Client: My target is a DUF2508 domain-containing protein from Bacillaceae, possibly just one domain of it: MVEILDEFDEFLERRKQKKELERSIKDDLEADEKFYKKYLERCNHIESLSEEHIKLKDVLEDCFDGKANKALRQRLEKNILLLKGIERSYVILRESIRVRGGWW

My starting minibinder is: MSEKEKEFNKFSRKIAQVLLKNLAKILEEAARNLGFEVLSIEYTEDGYGFDMDVVNEETGNPMTIEVRLPKLSQ

Structure prediction before any mutation:
Amino acid sequence: MVEILDEFDEFLERRKQKKELERSIKDDLEADEKFYKKYLERCNHIESLSEEHIKLKDVLEDCFDGKANKALRQRLEKNILLLKGIERSYVILRESIRVRGGWW
Amino acid sequence: MSEKEKEFNKFSRKIAQVLLKNLAKILEEAARNLGFEVLSIEYTEDGYGFDMDVVNEETGNPMTIEVRLPKLSQ
């Protein structure tokens, strides 16, 4: 009786630890995704603003036409594609992780 | 699956592959926060996955965290 209860308690503890590890992994990965998305948005914004100021000055000096609008749209599309790629990459990472208990 | 979707999946898988070492750091921290010790990390030969062997220091329970990025559907 007592030995069976001890074995059952050990089973429950292993199951609990596995679930806790899986949850901790999920939470940390979600936090990391949010961090990198914010970092990427900030870096692209800072770098894009500096680059955009230089390009805007050049365009205004040459002529006001569709070139500046096209370049801006292309950069925005590239940034959106990169952010979506990061989001998809974290989906891939989350789906690629498995925790196995047990057979050392 | 459209050609654009295939290209996006390939791009996203490459980003995920680049992130594998950062992922290993995340997994190590998550495990250590719960009292596990990381015993080893072994990457696959193709560079698209790894196994992380951990053990709970209090209970001795071993676990393996397996990472395997999916193959591209082609």

How does it sit?

Consultant: The binder's first helix lays Phe8, Phe11, Ile15, Leu19, Ile26 and Leu34 against the target's helices. Its third strand pairs backbone to backbone with the target's stretch from Ser96 to Gly102, while binder Asn56, Thr59 and Asn61 gather around target Gln17. All structures and binding effects here are computed, and only experiments could confirm them.

Client: What's the verdict on the binder swap Leu69Arg: tighter, looser or the same?

Consultant: Much looser, by prediction. Leu69, in a binder loop, only grazes target Ile92, Leu93 and Ser96, yet with arginine the binder cannot be placed reliably. A long, charged side chain may suit that largely hydrophobic patch poorly. The starting design remains the incumbent, the best so far, on which each swap is made.

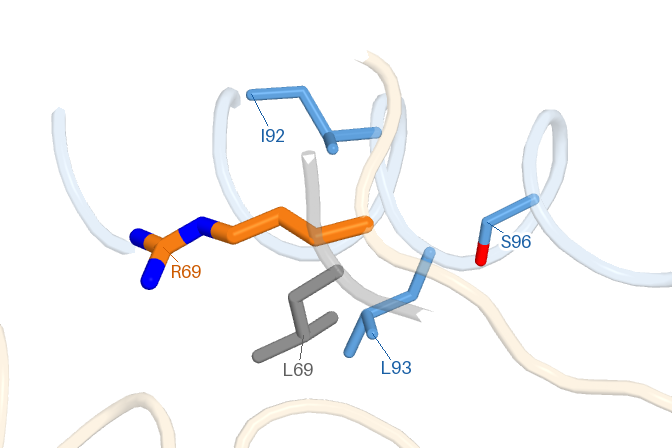
Leu69Arg beside target Ile92, Leu93 and Ser96, with the old side chain gray, the new one orange and target residues blue. Dashes in these pictures mark polar contacts in a single prediction; the description keeps to bonds found in a majority of the models.

Client: I'm deciding whether to order Ile26Met. Does it bind better or worse than the incumbent?

Consultant: Far worse; predicted binding drops sharply. Ile26, on the binder's helix, rests against target Asp28, Leu29 and Asp32, and methionine leaves no dependable pose. The spot may need isoleucine's compact, branched shape.

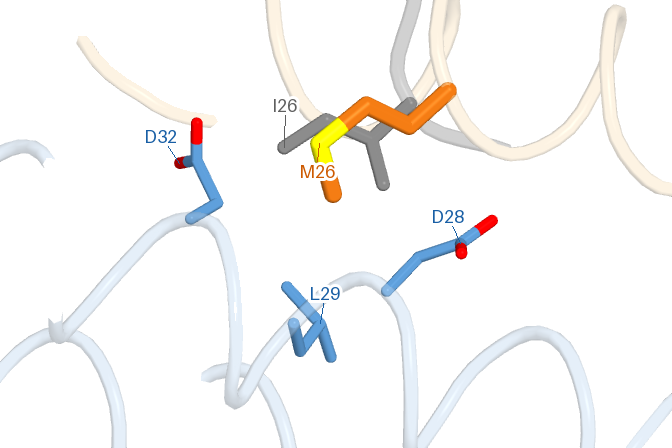
Ile26Met with target Asp28, Leu29 and Asp32.

Client: Does Asn56His hold on to the target more tightly?

Consultant: Seemingly yes, as modelled, and it becomes the incumbent. On the binder's second strand, both asparagine and histidine lie against target Gln17. The flat ring may offer a better packing surface, though the contacts alone don't explain the gain.

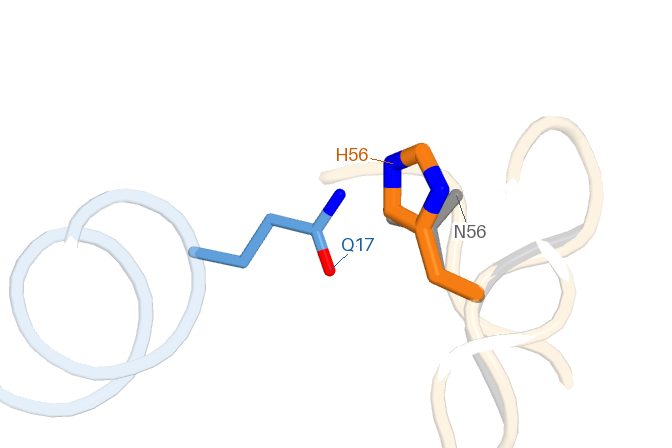
Asn56His beside target Gln17.

Client: Your verdict on Phe8Ile?

Consultant: About the same predicted binding, so Phe8 stays. Early in the binder's helix, its ring covers target Leu81, Lys84, Gly85 and Arg88, whereas isoleucine just brushes Arg88. That broad contact apparently contributes less than its size suggests.

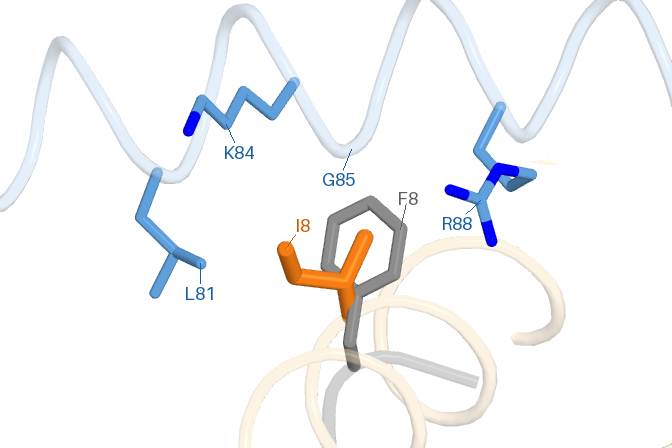
Phe8Ile with target Leu81, Lys84, Gly85 and Arg88.

Client: Would His56Gln be a better or worse order than the incumbent?

Consultant: Far worse, by prediction. Glutamine hydrogen-bonds to target Gln17 where histidine packed against it, and binder Thr59 loses its own bond to Gln17. Binder Ala30 and Leu34 also lose packing, while Leu23 and Met63 gain some. The new hydrogen bond may disrupt a more useful arrangement.

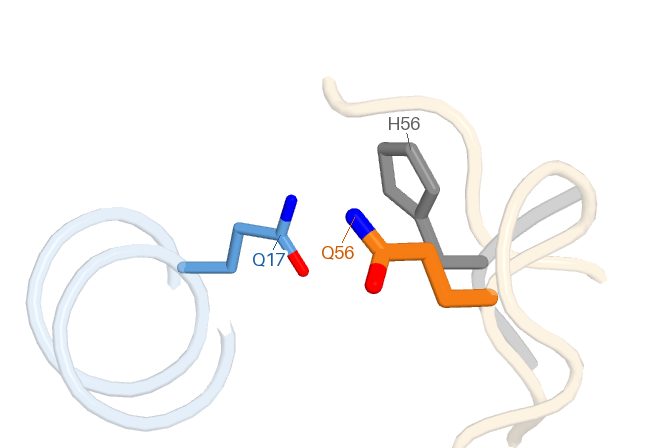
His56Gln beside target Gln17.

Client: Does His56Asp grip more tightly?

Consultant: Seemingly not; its modelled grip loosens greatly. Aspartate also bonds to target Gln17, and again binder Thr59 loses that partner while binder Ala30 comes off target Ser24. The repetition suggests that position 56 serves best by packing and leaving the bonding to its neighbours. His56 stays.

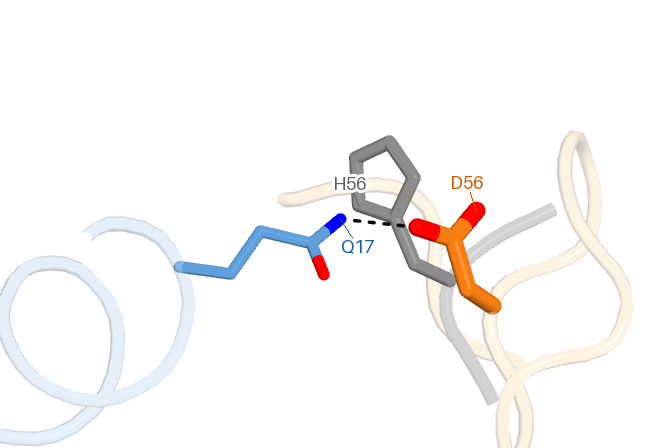
His56Asp beside target Gln17.

Client: Tighter, looser or the same for Leu34Asn?

Consultant: Tighter, by prediction, so Asn34 joins His56 in the incumbent. Near the end of the binder's helix, leucine touched target Glu20, Leu21 and Ser24. Asparagine keeps the Leu21 contact and hydrogen-bonds to Ser24, which plausibly suits this partly polar surface. The gain comes despite binder Phe11 losing touch with target Leu82.

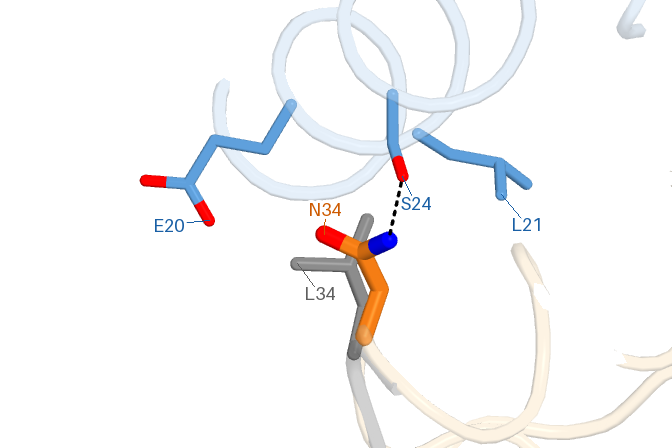
Leu34Asn with target Glu20, Leu21 and Ser24, the old binder laid onto the new pose.

Client: If I order Thr64Val, should I expect better or worse binding?

Consultant: Neither; it's predicted to be about the same, and Thr64 stays. Either residue on the binder's third strand makes a backbone-to-backbone hydrogen bond with target Arg100, so threonine's hydroxyl appears dispensable.

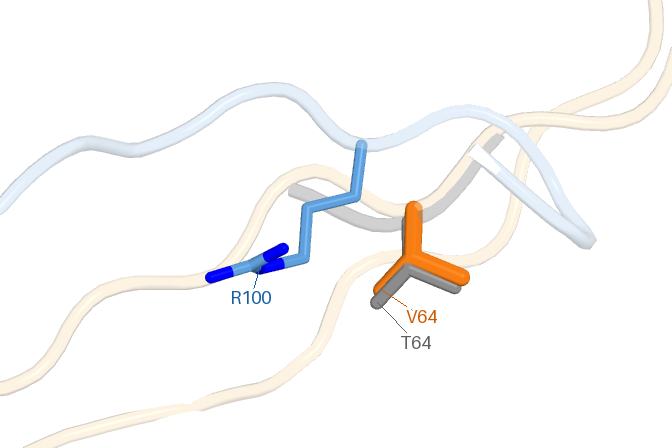
Thr64Val beside target Arg100.

Client: Does Asn61Glu hold on more firmly?

Consultant: Seemingly not; its computed grip loosens. Asn61, on the binder's third strand, leans on target Arg14 and hydrogen-bonds to Gln17. Glutamate forms a salt bridge with Arg14 but gives up the Gln17 bond, apparently a poor exchange.

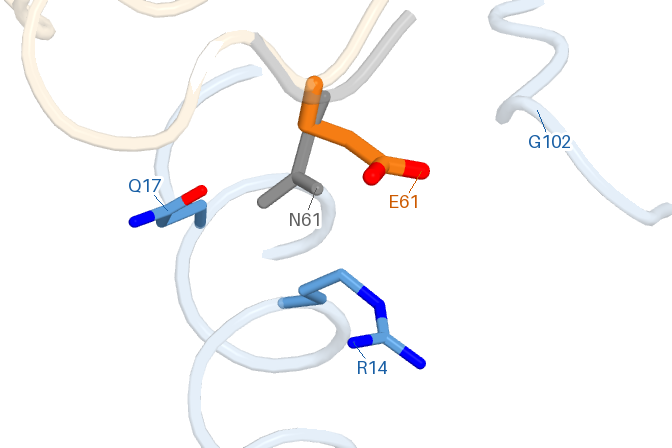
Asn61Glu with target Arg14, Gln17 and Gly102.

Client: And the verdict on Asn61Arg?

Consultant: Looser, as modelled. Arginine forms a salt bridge with target Glu10 and touches Glu13 and Arg14, but brings its positive charge close to Arg14's. Both it and binder Thr59 lack the bond to target Gln17. Since either charge fares worse, Asn61's bond to Gln17 probably matters, and the incumbent keeps it.

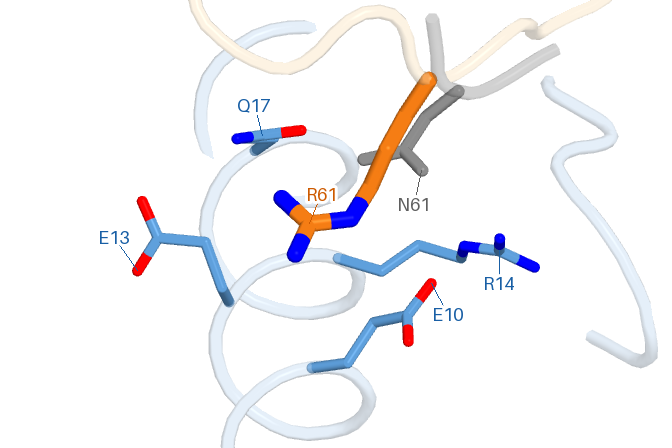
Asn61Arg with target Glu10, Glu13, Arg14 and Gln17.

Client: I'm considering Ser12Glu. Better or worse than the incumbent?

Consultant: Worse; expected binding drops. Ser12, on the binder's helix, nestles against target Arg88 and makes a hydrogen bond involving backbone with Ser89. Glutamate finds no lasting contact, and binder Phe8 comes away from target Lys84, Gly85 and Arg88, although packing appears elsewhere. Even with an opposite charge nearby, glutamate may be too large here.

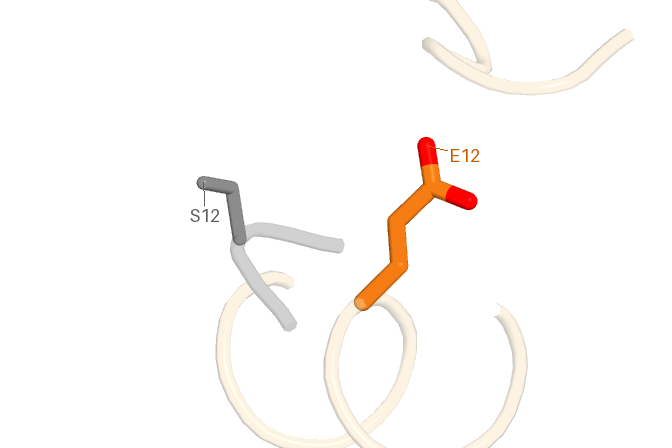
Ser12Glu, the old binder laid onto the new pose, with no target residue near enough to draw.

Client: Does Arg68Tyr cling more tightly?

Consultant: Seemingly not; its predicted grip stays similar, and Arg68 remains. This position on the binder's third strand holds target Ser96 through backbone hydrogen bonds, which tyrosine preserves. That probably explains why such a different side chain is tolerated.

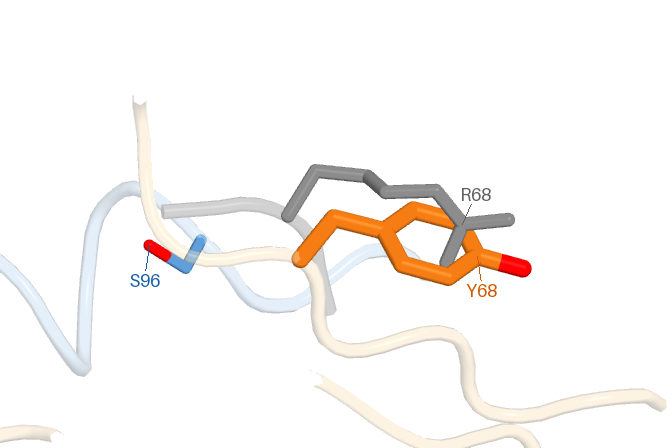
Arg68Tyr beside target Ser96.

Client: Is Ser12Ala tighter, looser or the same?

Consultant: About the same, by prediction, so Ser12 stays. Alanine still sits against target Arg88, though the bond to Ser89 goes, and binder Met63 picks up target Val99. Alongside the glutamate trial, this suggests that smallness matters more here than the hydrogen bond.

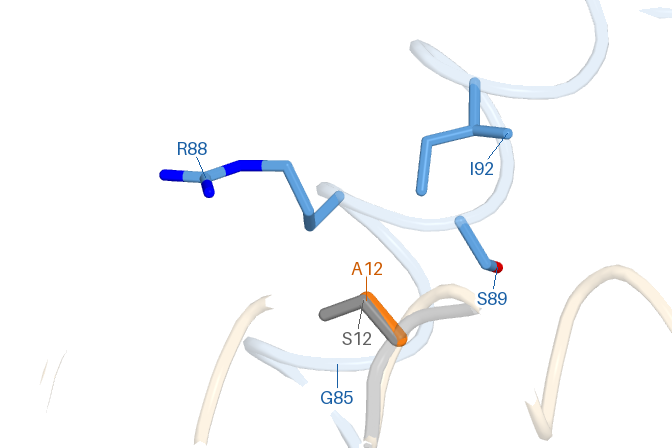
Ser12Ala with target Gly85, Arg88, Ser89 and Ile92.

Client: Would ordering Val18Gly get me better or worse binding?

Consultant: Neither; computed binding is about level, and Val18 stays. On the binder's helix, valine meets target Val59, while glycine has no persistent partner. That contact seems expendable, although glycine generally makes helices less stable.

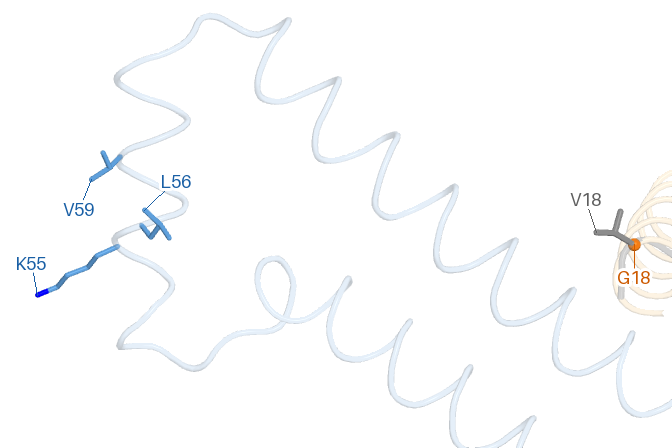
Val18Gly with target Lys55, Leu56 and Val59.

Client: Does Ala30Pro hold the target more tightly?

Consultant: Seemingly not; its modelled grip loosens, so Ala30 stays. Proline retains alanine's contacts with target Ser24 and Ile25 and adds Asp28. Binder Met63 and Thr64 gain packing too, but Phe8 loses its own. Proline lacks the backbone hydrogen that a helix uses for bonding, so it may distort the binder's helix. Since Phe8Ile was tolerated, the lost Phe8 contacts could be just a symptom.

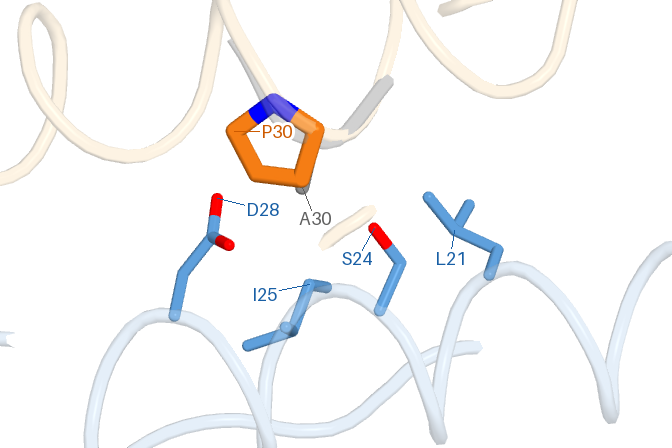
Ala30Pro with target Leu21, Ser24, Ile25 and Asp28.

Client: What's your call on Ile15Leu?

Consultant: Much the same predicted binding, so Ile15 stays. From the binder's helix, isoleucine touches target Leu60, Gly85 and Ser89, while leucine meets Ile86 and Ser89. Either hydrophobic shape seems to serve.

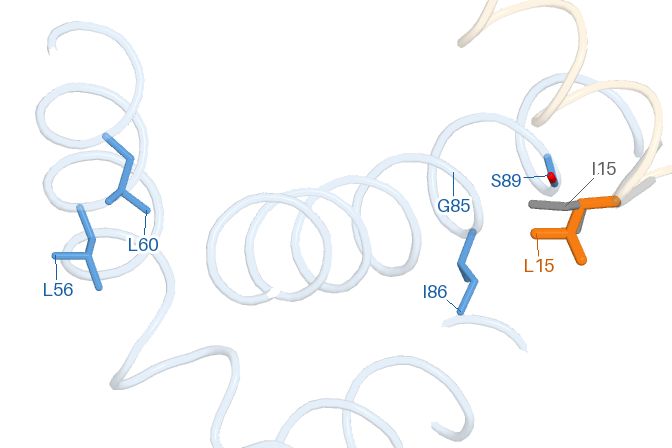
Ile15Leu with target Leu56, Leu60, Gly85, Ile86 and Ser89.

Client: Which design comes out best overall?

Consultant: Asn56His/Leu34Asn, which is predicted to bind far better than the start and has a confidently modelled interface: MSEKEKEFNKFSRKIAQVLLKNLAKILEEAARNNGFEVLSIEYTEDGYGFDMDVVHEETGNPMTIEVRLPKLSQ

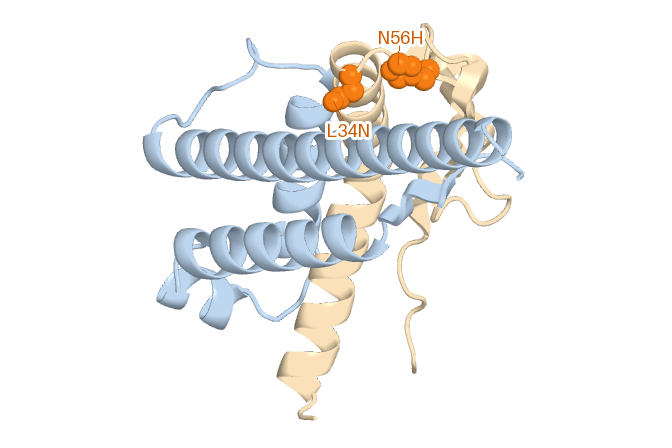
The whole final complex, target pale blue and binder pale orange, with the Asn56His/Leu34Asn side chains as orange spheres.

Client: So what does this target want from a binder?

Consultant: The predictions favor a largely hydrophobic helix face, a paired strand and a polar cluster around target Gln17. On the binder's helix, that means a small residue at 12, isoleucine or leucine at 15, isoleucine at 26, alanine at 30, and asparagine at 34 to bond with target Ser24. Binder Phe11, Leu19, Leu23 and Leu27 also line the interface, though no trial tests them, while positions 8 and 18 tolerate smaller side chains.

The binder's strand pairs through its backbone at 62, 64, 66 and 68, with some side-chain freedom at 64 and 68. Around target Gln17, the favored arrangement has binder His56 packing while Thr59 and Asn61 supply hydrogen bonds.

The predictions argue against glutamate at binder position 12, methionine at 26, proline at 30 and arginine at 69. They also disfavor glutamine or aspartate at 56 and glutamate or arginine at 61, each of which gains a hydrogen bond or salt bridge while an existing bond to target Gln17 is lost.